Biochemist: The target is a bacterial DUF86 domain-containing protein: MQPKAPKLLEDIRDAAAFIRQAVRGKALDDYRRDRLLRQAIERNFEIIGEAMNRLAQHDPDTSARISKHRQIIDFRNVLIHGYDLIDHRVVWSTIDEEVPALLAEVEVLLQAARTS

The starting binder is a nanobody, numbered sequentially rather than by an antibody scheme: EVQLVESGGGVVQPGGSLRLSCAASGFTFSDYAMHWVRQAPGKGPEWVSSIRAKTRLTLYADSVKGRFTISRDNSKNTLYLQMNSLRPEDTALYYCARTNAWFVGVDSVLNGIDYSSQGTLVTVSS

Predicted complex (target, then binder):
Amino acid sequence: MQPKAPKLLEDIRDAAAFIRQAVRGKALDDYRRDRLLRQAIERNFEIIGEAMNRLAQHDPDTSARISKHRQIIDFRNVLIHGYDLIDHRVVWSTIDEEVPALLAEVEVLLQAARTS
Amino acid sequence: EVQLVESGGGVVQPGGSLRLSCAASGFTFSDYAMHWVRQAPGKGPEWVSSIRAKTRLTLYADSVKGRFTISRDNSKNTLYLQMNSLRPEDTALYYCARTNAWFVGVDSVLNGIDYSSQGTLVTVSS
């Protein structure tokens, strides 16, 4: 694992955890009505994608161990450049569909960094 | 090798029903969002419906909402489209497609397809 990879993994973990905490106890209709919540979630997905992109550049072997790392980077790119393509239902469902698995993969990599 | 093989197309009268199937092989089906896309003669591709892998969120084009039902059976690696109340404007080549699970919206589905089937023709005419 390259020297800067643990910090990038921590940034991904912290942003993913923020997303999960921010939506706790909320429903899709809450998300649709709350622009501040949507912008906070989108910002943290952008942080995840940027950190993943830097991880892929700095430590490609570690980034390859995150099963959907390329798709995560592409998701961020659409959030930044394609505001008119954002379907709030799809972003909302991504939180439950994908974020727990990302968090679990990142935690495994962080634990491996501590023991090596 | 990734393969998607569709079946169930044919000729049907207006108001009729068809059920399309799409058999998947060569990849972990349960990891991918799946989609139906159609292409009418002389037209570009049109997104019809999507289903997510784990949450099973279903999405439909306005033109088919209430008439078509997308479903999947992850134990059989099979995607389905139940098409009811068919209209002449539903006449098209229908194909199934996959994207990664990290897609932002339905408008990005066509750009995110990495594999698709060859298509099965559905003709709605009297």

Where do they meet?

Structural biologist: At a mostly helical site. Binder W102 and V104 sit against a hydrophobic patch that includes target F45, I72, F75 and V78, while binder residues 52 to 55 face the polar target residues S93, T94 and E97. All the structures and binding effects here are computed predictions, not laboratory measurements.

Biochemist: What does R52K/G105S do to the binder?

Structural biologist: Predicted affinity stays about the same, so the starting design remains the parent. Lysine keeps arginine's hydrogen bond to target T94 but loses those to S93 and the V90 backbone. Serine adds one to the target L85 backbone. The changes may offset each other.

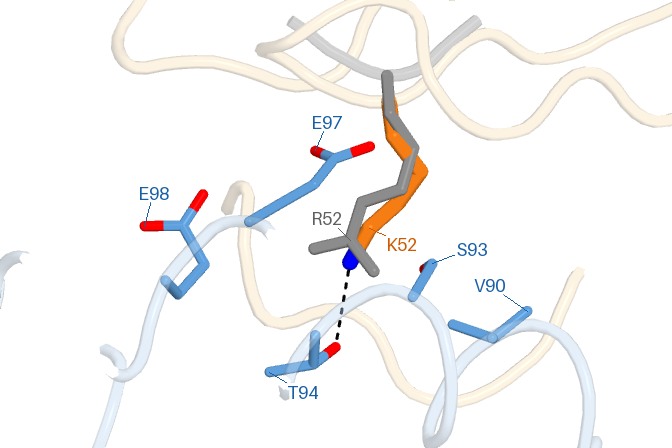
R52K, with the old side chain gray, the new one orange, and target V90, S93, T94, E97 and E98 blue. The close-ups each come from a single predicted structure, whose polar contacts are dashed; some don't hold up in repeat predictions, and the text doesn't count them.

Biochemist: And T55L/G105N?

Structural biologist: This mutant is predicted to bind worse. The parent's T55 hydrogen-bonds to target E97, which a leucine side chain cannot do. That could matter, but the mutant cannot be placed reliably, and neither mutation is isolated.

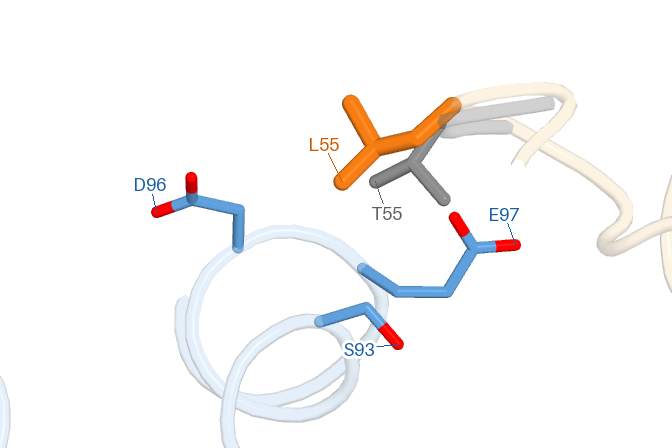
T55L laid onto the parent's pose, near target S93, D96 and E97.

Biochemist: How about W102Y/F103Q?

Structural biologist: Predicted affinity falls sharply. In the parent, W102 nestles among target F45, I72, F75 and L102, and F103 rests on target V90. The mutant's position is uncertain, but smaller, more polar side chains plausibly cover this hydrophobic surface less well.

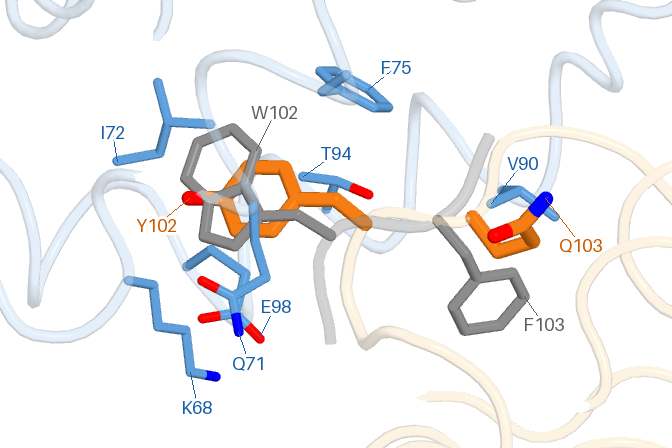
W102Y/F103Q with target K68, Q71, I72, F75, V90, T94 and E98.

Biochemist: What about F103I alone?

Structural biologist: It is predicted to bind about as well, and the parent stays. Isoleucine preserves the contact with target V90. Elsewhere, binder R52 gains a salt bridge to target E98 while binder N100 leaves target Q71, with no net benefit.

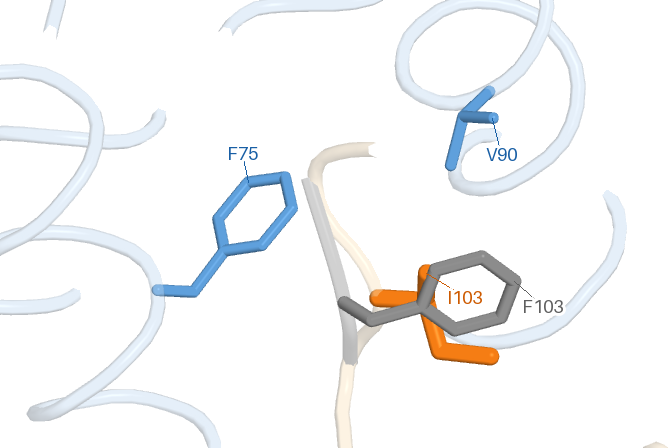
F103I beside target F75 and V90.

Biochemist: What happens with A53G?

Structural biologist: Predicted affinity is essentially unchanged, so alanine stays. This position hydrogen-bonds to target E97 through its backbone, which glycine does too.

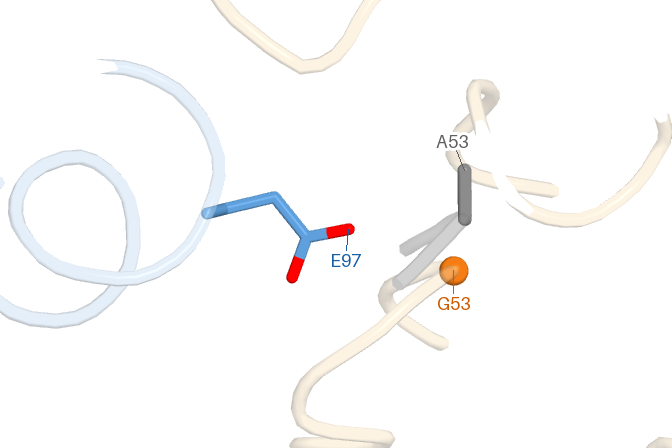
A53G beside target E97.

Biochemist: And L57P?

Structural biologist: That is a far poorer predicted binder. The parent's L57 lies against target S93, whereas the mutant has no dependable placement. Proline removes a backbone NH and restricts the chain, so it may distort the strand supporting binder residues 52 to 55.

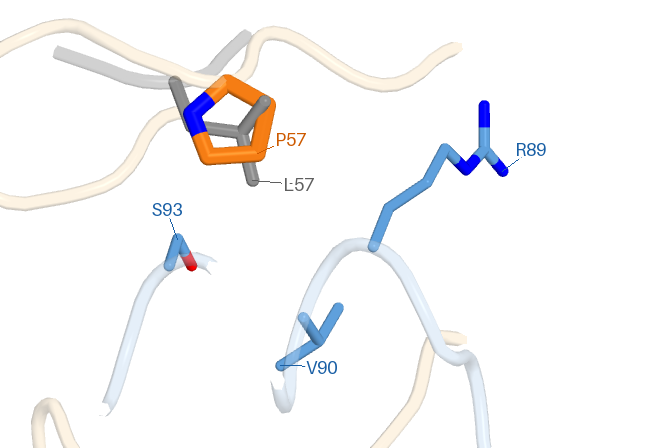
L57P near target R89, V90 and S93.

Biochemist: What does D107L do?

Structural biologist: Predicted affinity rises, and this mutant becomes the parent. Both side chains touch target L85, but leucine probably suits that hydrophobic neighbor better than a charged carboxylate does. Binder V104 also gains contact with target L79.

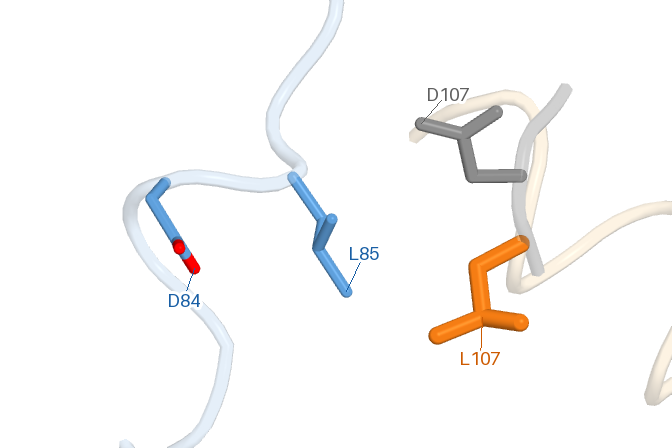
D107L beside target D84 and L85.

Biochemist: How does R52W/G105N fare on that parent?

Structural biologist: It is predicted to bind better, and both mutations carry forward. Tryptophan trades arginine's hydrogen bonds to target S93 and T94 for packing across V90 and S93, still touching E97. Asparagine hydrogen-bonds to the target L85 backbone, where glycine only grazes the surface. Binder T55 also gains a hydrogen bond to target S93. Either mutation, or both, could be responsible.

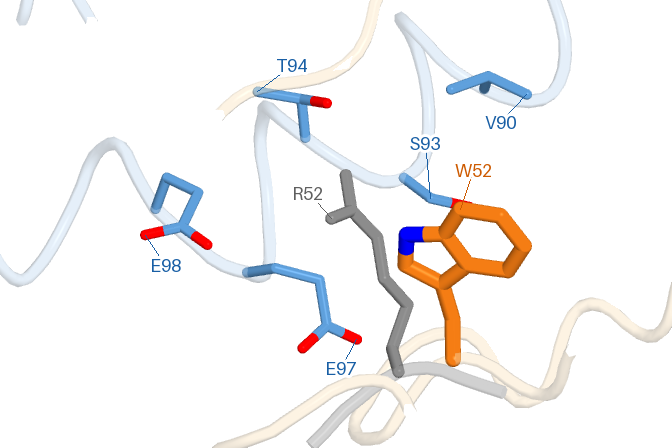
R52W with target V90, S93, T94, E97 and E98.

Biochemist: What about N105I?

Structural biologist: Predicted affinity falls steeply, so asparagine stays. Isoleucine loses the hydrogen bond to target L85 and only brushes D87 and V90. Glycine lacks that bond too, so the cost may also reflect a branched, nonpolar side chain fitting this loop badly.

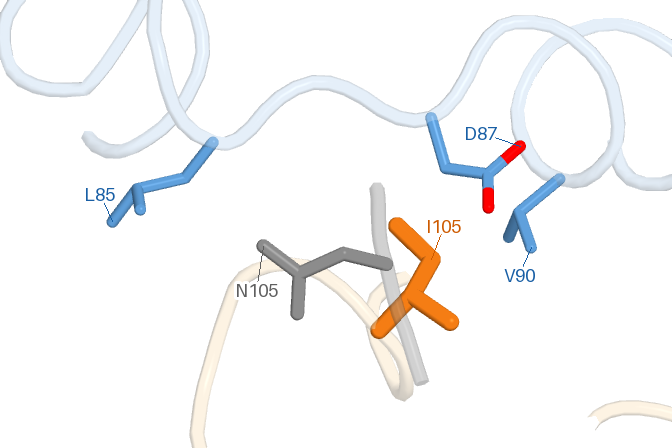
N105I near target L85, D87 and V90.

Biochemist: And A53H/V104L?

Structural biologist: This mutant is predicted to bind far worse. Histidine reaches target E97 with its side chain, replacing alanine's backbone hydrogen bond. Leucine keeps valine's contacts and adds target I86. However, binder N100 and F103 lose their hydrogen bonds to target K68 and T94, respectively, suggesting that added bulk at one or both positions shifts the fit.

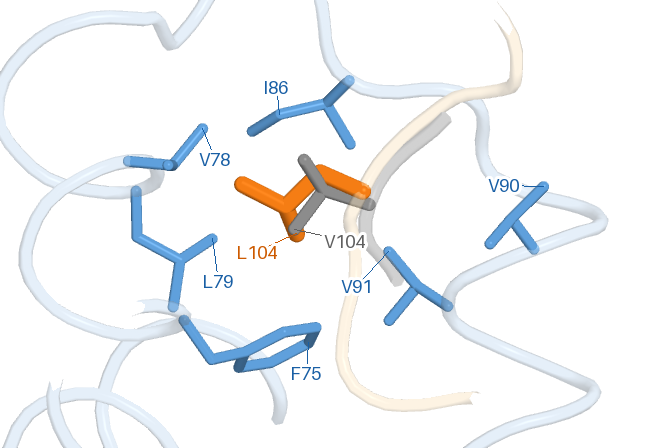
V104L among target F75, V78, L79, I86, V90 and V91.

Biochemist: What comes of L57E/A101K?

Structural biologist: It is a poorer predicted binder. Glutamate exchanges leucine's contact with target R89 for a hydrogen bond to S93, but lies near target D96, where like charges may repel. Lysine, like alanine, hardly reaches target Q71 or E98 and forms no salt bridge. Binder W52 also loses contact with target V90.

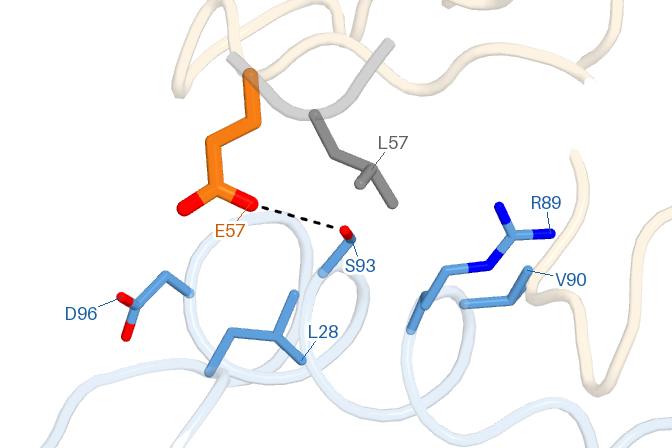
L57E with target L28, R89, V90, S93 and D96.

Biochemist: What does A53G do on the current parent?

Structural biologist: Here predicted affinity rises, and glycine is carried forward. The backbone hydrogen bond to target E97 persists, binder A101 gains one to target T94, and binder N100 swaps its hydrogen bond to target K68 for packing against K68 and Q71. Since the same mutation is neutral in the starting design, the extra room or flexibility may help only in the new surroundings, perhaps beside binder W52.

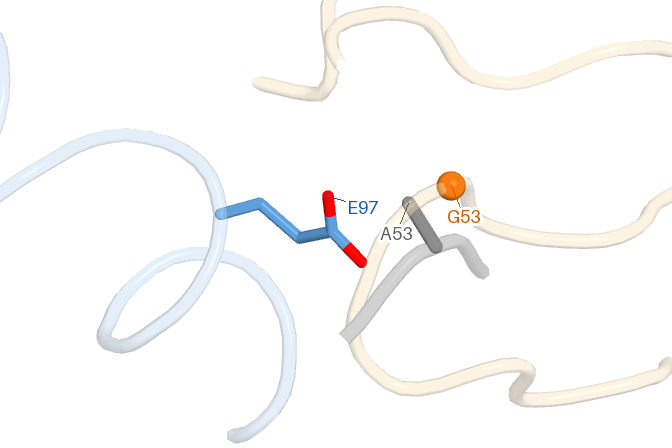
A53G next to target E97.

Biochemist: And F103I in this background?

Structural biologist: Now it is predicted to bind worse, so phenylalanine stays. Isoleucine touches target V90, but the backbone hydrogen bond to target T94 disappears, and binder V104 trades target V91 for I86. The starting design has no such bond to lose, which may explain why it tolerates the mutation.

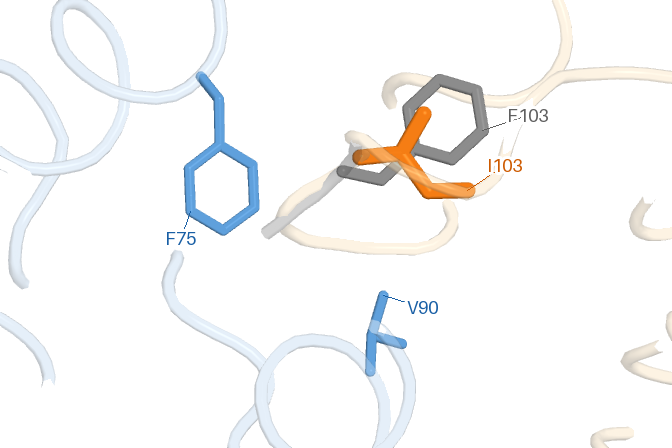
F103I near target F75 and V90.

Biochemist: What about V104L by itself?

Structural biologist: Predicted affinity falls a long way, even without A53H. Leucine retains target F75, V78 and L79 and the backbone hydrogen bond with D87, but loses V91. Such a modest contact change hardly explains so large an effect, though valine's compact shape may fit better.

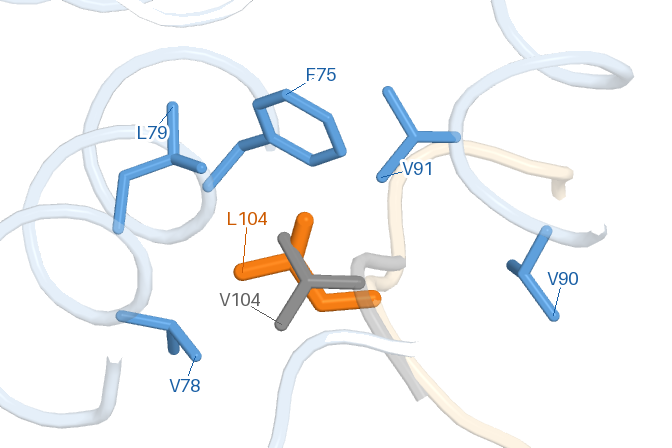
V104L among target F75, V78, L79, V90 and V91.

Biochemist: How does N100S/S108E fare?

Structural biologist: It is a better predicted binder and becomes the parent. Serine keeps asparagine's contacts with target K68 and Q71. Glutamate reaches target V78, presumably through its methylene groups, from a position that previously has no stable contact. Binder D31 and Y32 also engage target K68. The two mutations' contributions cannot be separated.

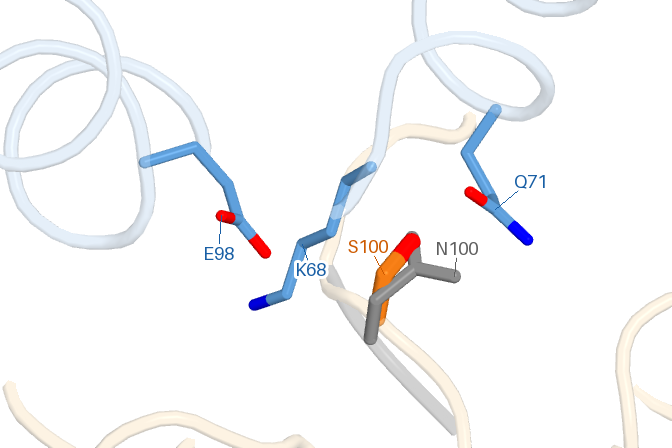
N100S with target K68, Q71 and E98.

Biochemist: Which design comes out best overall?

Structural biologist: The one carrying R52W/A53G/N100S/G105N/D107L/S108E. It is predicted to bind far better than the starting design, and its interface is modelled with confidence.

Its sequence is: EVQLVESGGGVVQPGGSLRLSCAASGFTFSDYAMHWVRQAPGKGPEWVSSIWGKTRLTLYADSVKGRFTISRDNSKNTLYLQMNSLRPEDTALYYCARTSAWFVNVLEVLNGIDYSSQGTLVTVSS

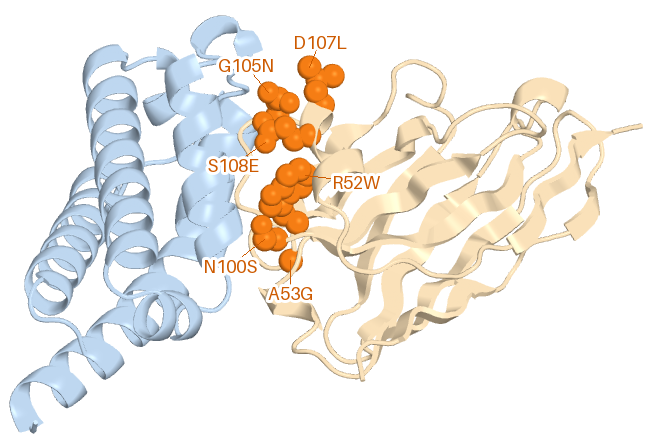
The final complex, with the target pale blue, the binder pale orange and side chains that differ from the start as orange spheres.

Biochemist: So what does this target want from a binder?

Structural biologist: The predictions favor a closely fitted hydrophobic core: a large aromatic, W102, against target F45, I72, F75 and L102, and a compact V104 against target F75, V78, L79 and V91. Phenylalanine is the safer choice at binder 103. Nearby, they favor asparagine at binder 105, hydrogen-bonding to the target L85 backbone, and leucine over aspartate at binder 107.

Along the target helix bearing S93 and E97, they favor binder W52 for packing, a tiny G53, and a polar T55, with the backbone of residues 53 to 55 holding target E97. Binder S100 and E108 are supported only as a pair, and W52 only together with N105.

In the binder, the predictions argue against leucine at 104, isoleucine at 105 and proline at 57. Paired mutations also cast doubt on making 102 and 103 more polar, removing the T55 hydroxyl, or placing an acid near target D96. Preferences at binder 53 and 103 depend on the parent, so a neutral mutation is worth revisiting once its surroundings change.